# Mutating an antibody Fv against RidA

The target is the bacterial enamine deaminase RidA.

Target sequence: MSNIIHKNPKTLFDPTPFAFAHATSTPDHGRYVFISGQSGGQDLKHSLSKDFRTQVQFALRNLETVLKEYDLKPDDVLKITVLIVDHNQEKLAIWTEEMHKTWKNNQFPASTLIPVPRLALNDMMVEVDAIAFMQE

Starting Fv, numbered sequentially along each chain: VH: QVQLQQSGAELVRPGTSVKMSCKAAGYDFTRYKMGWIKQRPGHGLEWIGDINPDTGDTNYNEKFKVKATLTADTSSVTAYMQLSSLTSEDSAIYYCTRIWIVFPKYWGQGTLVTVSA VL: DIVMTQSPSSLAMSVGQKVTLSCKSSQSIYNSQLGVNFLAWYQQKPGQSPKMLVYFGTTLLSGVPDRFIGSGSGTDFTLTISSVQAEDLADYFCQQYITGTLTFGAGTKLELK

The two are predicted to dock like this:
């Protein structure tokens, strides 16, 4: 299914325990799917939990929902950008755990995590966008 | 909840081998590395190595690379460590541990190995 | 390999006293890309397996009493117990991971007077 190539140079720290790859690439022709930032919104009214882990779980579920519209899975994601309000070491651990649950094959995307002072709505605690690849 | 149940104590002779087990429960066994740690009185804690249960890939402390062999059986949800060519220096408590991020967070109860002539 | 040096090797304290345990690494274990130190602290009570208290040098694991305080960065780390309790009798270990290997300190034995 996924032909994404993951590259982690041995002269850099191993990023896989932290649920990312230093680089991803594709070997073949295909289509890129650019996925807008997904929040932890739980429903059509955009209900947000006050709990950070719960918002992460829904953000990753919403990402999976968009991927399913293209018959894609987390393993088809090349790159993510993660925006976290008031980022800290405990939030890093929570994010990492939920990424491991979502990427069942441990083939993680390239990633940039950006601490931010706020997101589009006051109660948003996390947002994740993605670039995925559909092989032709 | 993560549970790691190790096999019972072993009394063994020098020059033989011993194989101990660590049965996992309460999590997806294939998603996390299983580590092994040696503890002797006066020598603290020594990391032996770890195994990815899904791929079988191992990472050994160079000191233990010839001594220890790590395996995992996903059908029985059990990790194994075999120690070969036993000497009195191998008498210790051996822990399995489920690695969390880069840390041994969850520990089995330990298996006491006594090597006696 | 990275050497982890703990001090003191043993310490006797009365209930309610403040305790500071030292852990020094032979080289920096700070990862500037992740903004974390690859350091954890463990407690081991007699006859029991180790229990993690602190990770990333300073982050307290959920369920651990807040009298345990991890501090430091780079090469110098401390675990402080702000008011020692009788149940804190144990060996305390620090542990690093930076180059794919795990190394523990020799430990500090905490005893009650």
């Amino acid at each position: 299914m996924s032909n994404i190539i993951h590259k982690n140079p041995k002269t850099l720290f191993d990023p896989t325990p932290f649920a990312f790859a230093h680089a991803t690439s594709t070997p073949d022709h295909g289509r890129y799917v650019f996925i807008s930032g997904q929040s932890g919104g739980q429903d059509l009214k955009h209900s947000l939990s006050k709990d950070f882990r719960t918002q992460v779980q829904f953000a990753l579920r919403n990402l999976e929902t968009v991927l399913k519209e293209y018959d894609l899975k987390p393993d088809d994601v090349l790159k993510i950008t993660v925006l976290i309000v008031d980022h800290n070491q405990e939030k890093l651990a929570i994010w990492t755990e939920e990424m491991h649950k979502t990427w069942k094959n441990n083939q993680f995307p390239a990633s940039t995590l950006i601490p931010v002072p706020r997101l589009a709505l006051n109660d948003m605690m996390v947002e994740v966008d993605a670039i995925a690849f559909m092989q032709e | 909840q993560v549970q790691l149940q190790q096999s019972g104590a072993e009394l063994v002779r020098p020059g033989t081998s011993v194989k101990m087990s660590c049965k996992a429960a309460g999590y997806d066994f294939t998603r996390y590395k299983m580590g092994w740690i040696k503890q002797r009185p006066g020598h603290g804690l020594e990391w032996i190595g770890d195994i990815n249960p899904d791929t079988g890939d191992t990472n050994y402390n160079e000191k233990f690379k010839v001594k220890a062999t790590l395996t995992a059986d996903t059908s029985s949800v059990t990790a194994y460590m075999q120690l070969s060519s036993l000497t009195s220096e191998d008498s210790a408590i051996y822990y399995c541990t489920r690695i969390w991020i880069v840390f041994p967070k969850y520990w089995g109860q330990g298996t006491l190995v006594t090597v006696s002539a | 390999d990275i050497v982890m040096t703990q001090s003191p090797s043993s310490l006797a304290m009365s209930v309610g006293q403040k305790v500071t345990l030292s852990c020094k690494s032979s080289q920096s274990i700070y990862n500037s890309q992740l903004g974390v130190n690859f350091l954890a602290w463990y407690q081991q009570k007699p006859g029991q397996s180790p229990k993690m208290l602190v990770y990333f040098g300073t982050t307290l694991l959920s369920g651990v009493p807040d009298r345990f305080i991890g501090s430091g960065s780079g090469t110098d780390f401390t675990l402080t117990i702000s008011s020692v309790q009788a149940e804190d009798l144990a060996d305390y270990f620090c542990q690093q991971y930076i180059t794919g290997t795990l190394t523990f300190g020799a430990g500090t034995k905490l005893e009650l007077k």

All structures and binding effects described here are computed predictions, not laboratory measurements.

## Step 1: Light-chain F to Y at position 56

Q: Light-chain F56, in CDR-L2, lies against target F18, Q89 and L92. What happens when its ring gains a hydroxyl?

A: The mutant is predicted to bind far worse than the starting design, so F56 stays. It cannot be placed reliably on the target. One possible reason is that this largely nonpolar site has neither room nor a partner for the hydroxyl.

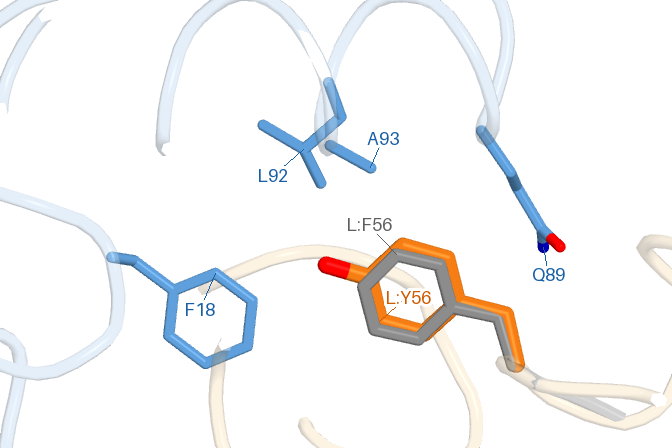
Light-chain F to Y at position 56, overlaid on the earlier pose, with the old side chain gray, the new one orange and target F18, Q89, L92 and A93 blue. Throughout, dashed lines are the polar contacts of just the one model drawn; only those that persist from model to model count as bonds in the text.

## Step 2: Heavy-chain R to Q at position 31

Q: In CDR-H1, heavy-chain R31 hydrogen-bonds to the target backbone at H100, W103 and K104, rests against K104 and also bonds to N106. How does neutral glutamine compare?

A: It ranks about the same and is not kept. Glutamine still touches target K104 and bonds to N106 through its own backbone, but the other bonds disappear, as does the contact between light-chain N31 and target F13. Arginine's network appears dispensable.

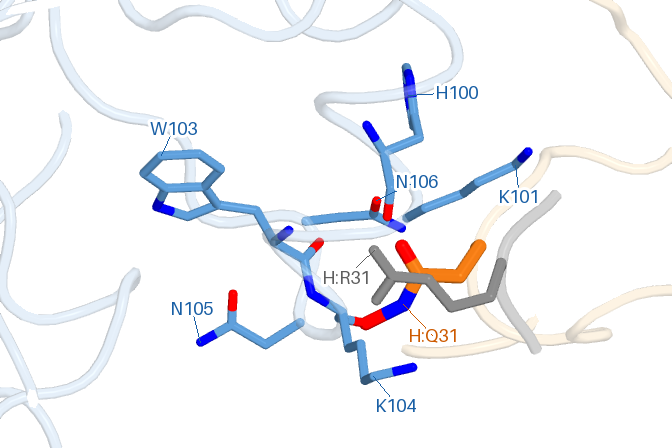
Heavy-chain R to Q at position 31, near target H100, W103, K104 and N106.

## Step 3: Light-chain Y to A at position 55

Q: Light-chain Y55 is a framework residue that sits against A93 on a target helix. What follows from trimming it to alanine?

A: Predicted affinity decreases sharply, and tyrosine is retained. No dependable binding pose emerges. A methyl group probably cannot fill the space that the ring occupies beside the helix.

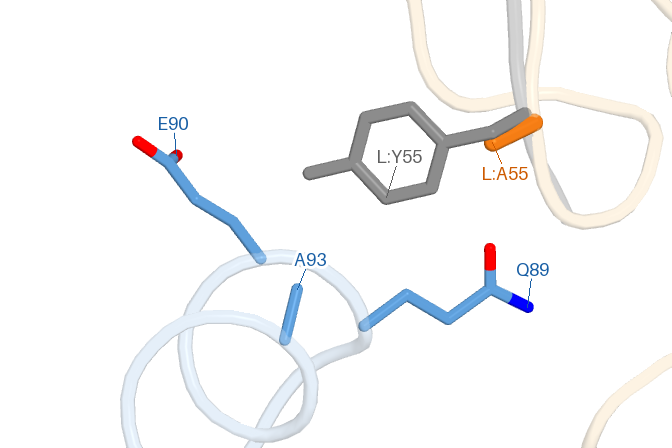
Light-chain Y to A at position 55, with target Q89, E90 and A93.

## Step 4: Heavy-chain T to S at position 30

Q: Heavy-chain T30, in CDR-H1, only grazes target N106. What does removing its methyl group do?

A: The mutation is predicted to be tolerated, but brings no gain and is set aside. Serine has no persistent target contact, consistent with a peripheral position. Heavy-chain W100 loses its packing with target E97, and light-chain L34 with target F20, at no evident cost.

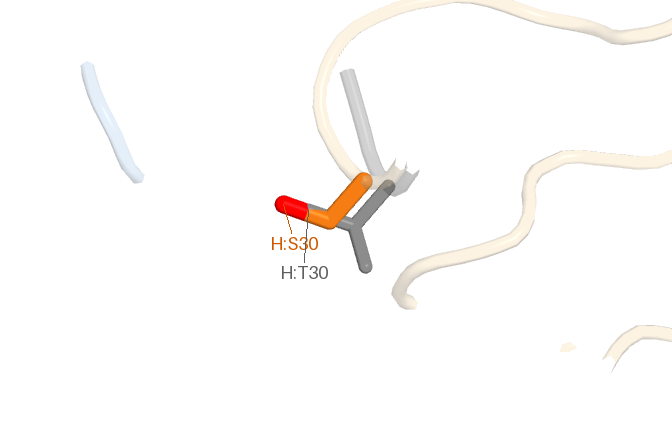
Heavy-chain T to S at position 30, with no target residue near enough to show.

## Step 5: Heavy-chain V to I at position 102

Q: Heavy-chain V102, in CDR-H3, meets P17 and F18 in a target loop. How does a side chain one carbon larger fare?

A: Isoleucine is predicted to be advantageous, and this becomes the best design so far. It touches the same target residues. The extra carbon plausibly gives a closer hydrophobic fit against the proline and phenylalanine rings.

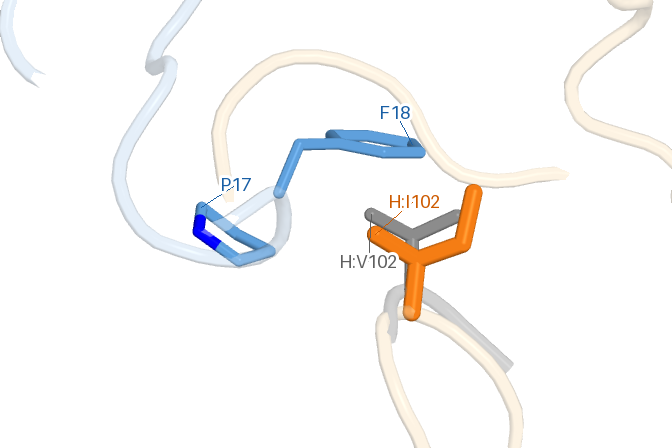
Heavy-chain V to I at position 102, beside target P17 and F18.

## Step 6: Light-chain N to Y at position 31

Q: Light-chain N31, in CDR-L1, contacts target F13. What if an aromatic tyrosine faces that ring instead?

A: The mutant ranks far lower than the best design so far and is dropped. Its position on the target is uncertain. Although aromatic rings often pair well, tyrosine may be too bulky here, or asparagine may help shape the antibody loop.

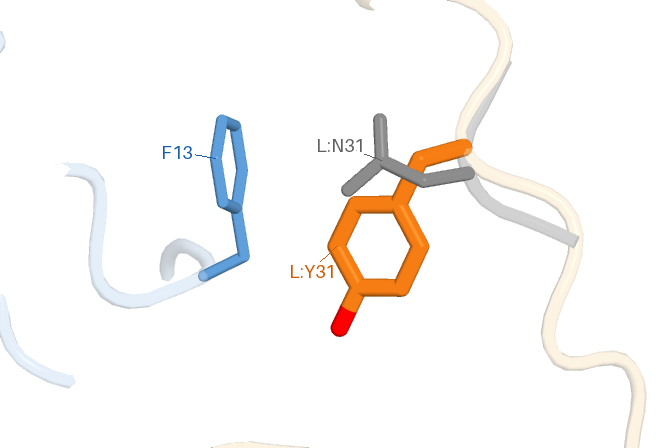
Light-chain N to Y at position 31, beside target F13.

## Step 7: Light-chain L to R at position 34

Q: Light-chain L34, in CDR-L1, nestles among target F13, F18 and F20. What is the effect of a long, charged arginine?

A: This design is expected to be a weaker binder, so leucine remains. Arginine keeps those contacts and also reaches target L92. The likely cost is drawing a charge out of water into a hydrophobic patch, which added contact need not repay.

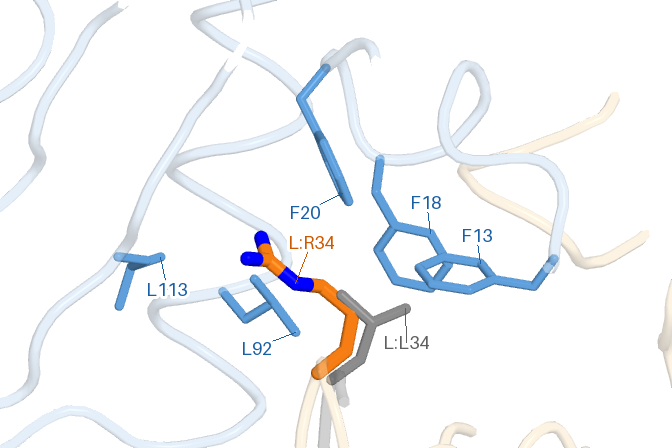
Light-chain L to R at position 34, among target F13, F18, F20 and L92.

## Step 8: Heavy-chain R to I at position 31

Q: In the best design so far, heavy-chain R31 bonds to the backbone of target K101 and lies along K101 and K104. How does nonpolar isoleucine do?

A: Predicted affinity is essentially unchanged, and the mutation is not adopted. Isoleucine leans on target H100, K101 and K104 without hydrogen bonding. Packing against the histidine ring and the lysines' carbon chains may offset the lost bond.

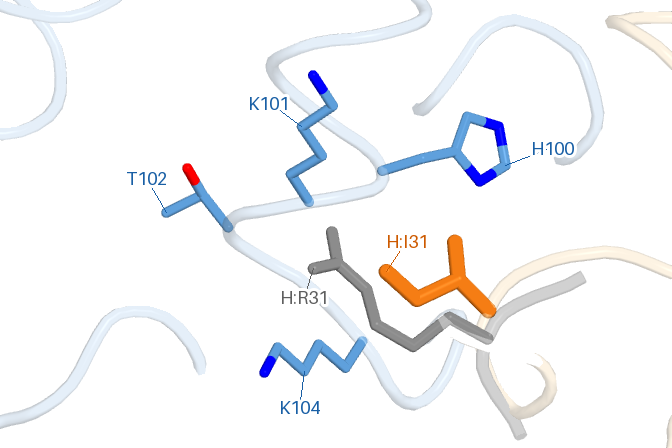
Heavy-chain R to I at position 31, with target H100, K101 and K104.

## Step 9: Light-chain G to D at position 35

Q: Light-chain G35, in CDR-L1, now just brushes target Q89. What comes of adding an acidic side chain?

A: The ranking hardly moves, and glycine stays. The aspartate's backbone hydrogen-bonds to target Q89, while light-chain T58 loses its bond to that residue. The two changes may simply cancel.

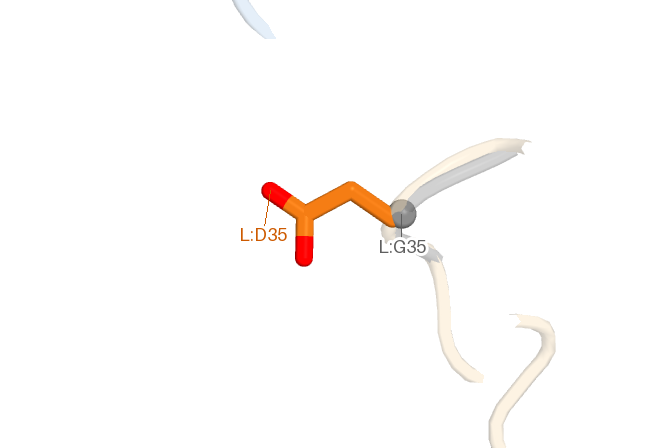
Light-chain G to D at position 35, with no target residue close enough to appear.

## Step 10: Heavy-chain R to K at position 31

Q: Heavy-chain R31 still touches target K101 and K104 and bonds to the K101 backbone. What happens with lysine, which carries the same charge on a smaller tip?

A: Predicted affinity increases, and lysine joins heavy-chain I102 in the best design so far. It hydrogen-bonds to the target backbone at H100 and W103, rests against H100 and K104, and bonds to N106 through both backbone and side chain. Neighbouring heavy-chain Y32 also gains contact with target H100. The compact ammonium group may fit among these backbone carbonyls better than arginine's broad guanidinium does.

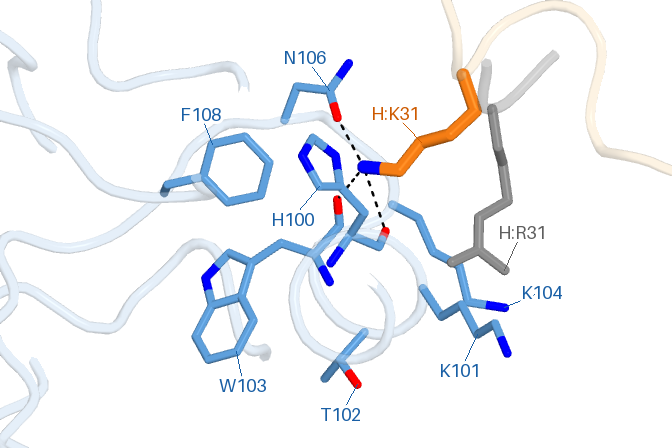
Heavy-chain R to K at position 31, near target H100, W103, K104 and N106.

## Step 11: Light-chain Y to K at position 55

Q: Light-chain Y55 covers target A93, with the target's acidic E90 nearby. How does lysine fare here?

A: The mutation is predicted to be severely damaging and is discarded. Without a trustworthy pose, there is no evidence of a salt bridge. A thin, flexible chain is probably a poor substitute for the ring's broad surface.

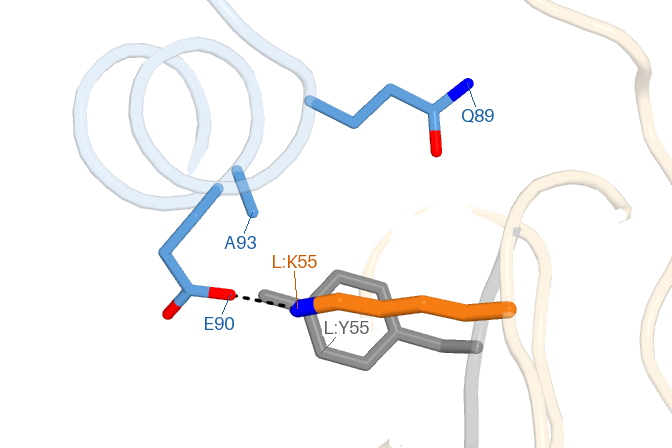
Light-chain Y to K at position 55, with target Q89, E90 and A93.

## Step 12: Heavy-chain I to G at position 101

Q: Heavy-chain I101, in CDR-H3, spans target F18 in a loop and A93 and T96 in a helix. What does removing its side chain do?

A: The glycine mutant ranks far lower, so isoleucine is kept. The complex has no well-defined arrangement. Glycine presumably leaves a gap in the hydrophobic interface and may also loosen CDR-H3.

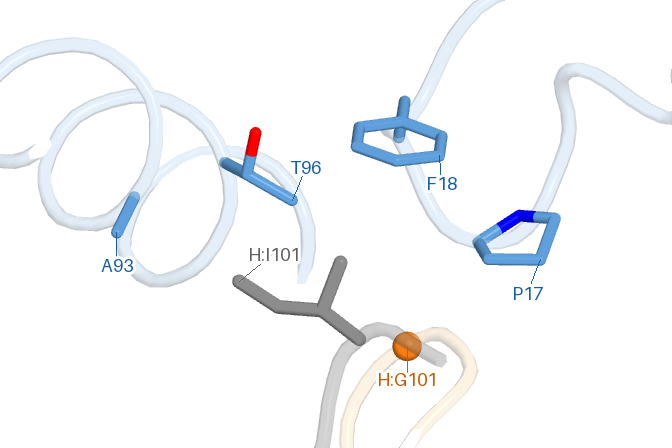
Heavy-chain I to G at position 101, overlaid on the earlier pose, with target P17, F18, A93 and T96.

## Step 13: Heavy-chain I to Y at position 101

Q: What if heavy-chain I101, between target F18, A93 and T96, becomes a larger aromatic residue?

A: This design is expected to be a much weaker binder and is not carried forward. Its contacts cannot be assigned reliably. Taken with the glycine result, this suggests a space sized for a medium nonpolar side chain, which tyrosine overfills.

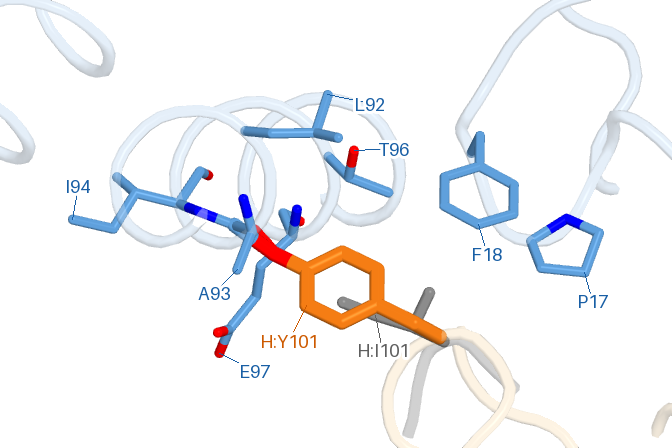
Heavy-chain I to Y at position 101, among target F18, L92, A93 and T96.

## Step 14: Heavy-chain W to K at position 100

Q: Heavy-chain W100, in CDR-H3, lies across target A93 and E97 and hydrogen-bonds to E97. What results from placing lysine opposite that glutamate?

A: Predicted affinity decreases steeply, and tryptophan stays. No convincing pose is found. The indole offers a wide, rigid surface together with a hydrogen-bond donor, and charge attraction apparently cannot replace that combination.

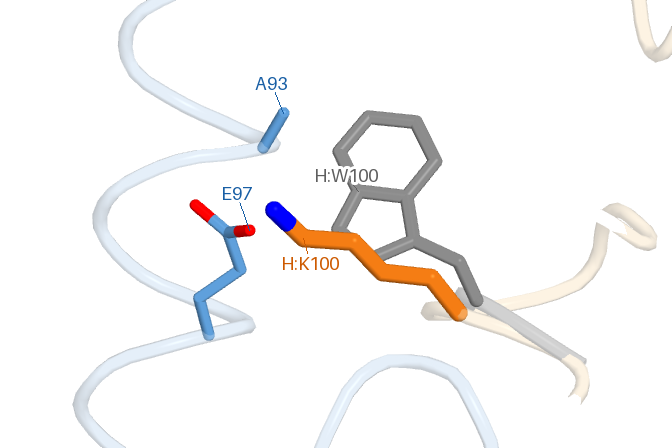
Heavy-chain W to K at position 100, overlaid on the earlier pose, with target A93 and E97.

## Step 15: Light-chain T to R at position 59

Q: Light-chain T59, in CDR-L2, hydrogen-bonds to target Q89 and touches E90. How does arginine compare?

A: It is predicted to bind much worse, leaving threonine in place. The mutant's binding geometry is unresolved. Arginine may be too long for a site where a short polar side chain already reaches the helix.

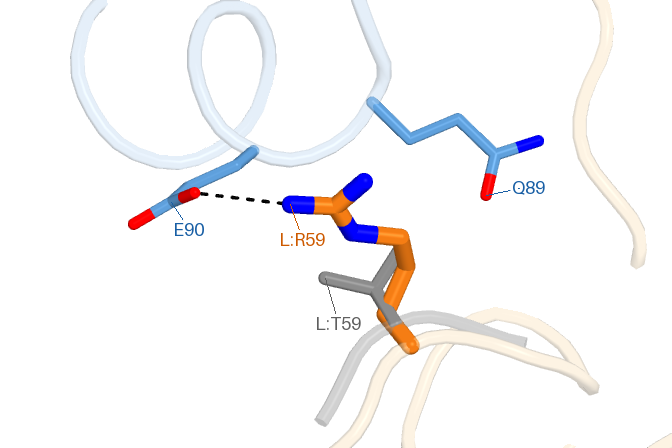
Light-chain T to R at position 59, beside target Q89 and E90.

## Step 16: Light-chain Y to L at position 55

Q: Light-chain Y55 meets the small, nonpolar target A93. What happens when leucine takes its place?

A: The design ranks far lower, and tyrosine is again retained. No reliable complex is predicted. Since alanine and lysine fare similarly, the position seems to need something only tyrosine supplies among these residues, perhaps its flat ring or its support of nearby antibody loops. The contact with target A93 alone does not explain such large losses.

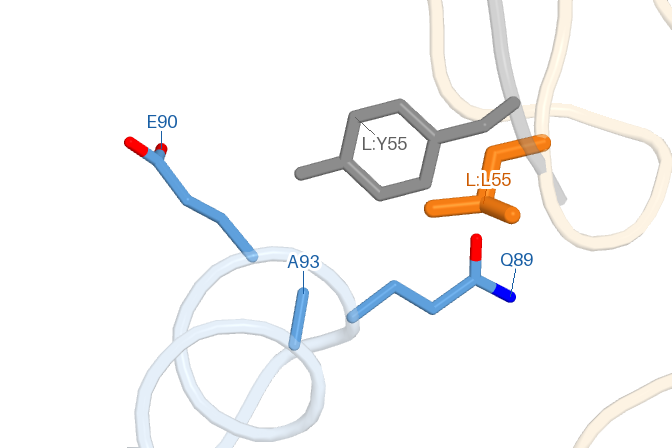
Light-chain Y to L at position 55, with target Q89, E90 and A93.

## The best design: heavy-chain V to I at position 102 and R to K at position 31

Final sequence: VH: QVQLQQSGAELVRPGTSVKMSCKAAGYDFTKYKMGWIKQRPGHGLEWIGDINPDTGDTNYNEKFKVKATLTADTSSVTAYMQLSSLTSEDSAIYYCTRIWIIFPKYWGQGTLVTVSA VL: DIVMTQSPSSLAMSVGQKVTLSCKSSQSIYNSQLGVNFLAWYQQKPGQSPKMLVYFGTTLLSGVPDRFIGSGSGTDFTLTISSVQAEDLADYFCQQYITGTLTFGAGTKLELK

With these two conservative mutations, each favored in its own step, the design ranks far higher than the starting Fv. Its interface is predicted with moderate confidence.

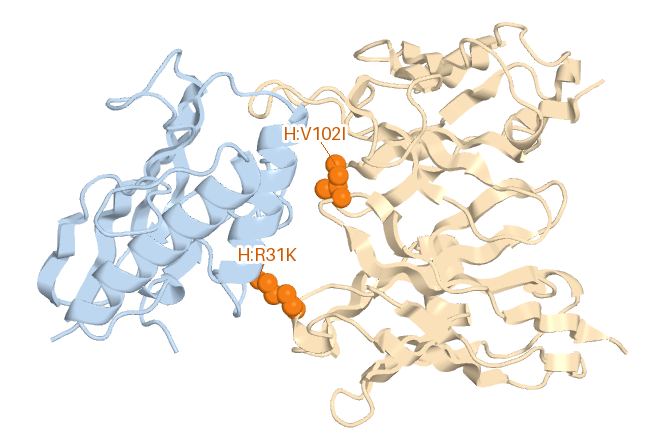
The whole final complex, with the target pale blue, the binder pale orange and the mutated heavy-chain K31 and I102 side chains as orange spheres.

## What RidA wants from a binder

The predictions favor closely fitted nonpolar side chains over target F13, P17, F18, F20 and L92. These come from isoleucine at heavy-chain positions 101 and 102, leucine at light-chain position 34 and phenylalanine at light-chain position 56. Beside target F13, compact light-chain N31 is preferred to tyrosine.

Along the target helix from Q89 to E97, they favor the aromatic heavy-chain W100 and light-chain Y55, together with the short hydrogen-bonding light-chain T59. Near target H100 to N106, heavy-chain position 31 accepts varied chemistry, but lysine ranks highest of the residues tried. Heavy-chain position 30 tolerates serine and light-chain position 35 tolerates aspartate, neither with a predicted gain.

The predictions argue against stripping side chains from heavy-chain position 101 or light-chain position 55, and against introducing tyrosine at heavy-chain position 101 or light-chain positions 31 and 56. They also disfavor new positive charges against the phenylalanine patch or the Q89 to E97 stretch, even where a target glutamate lies close by.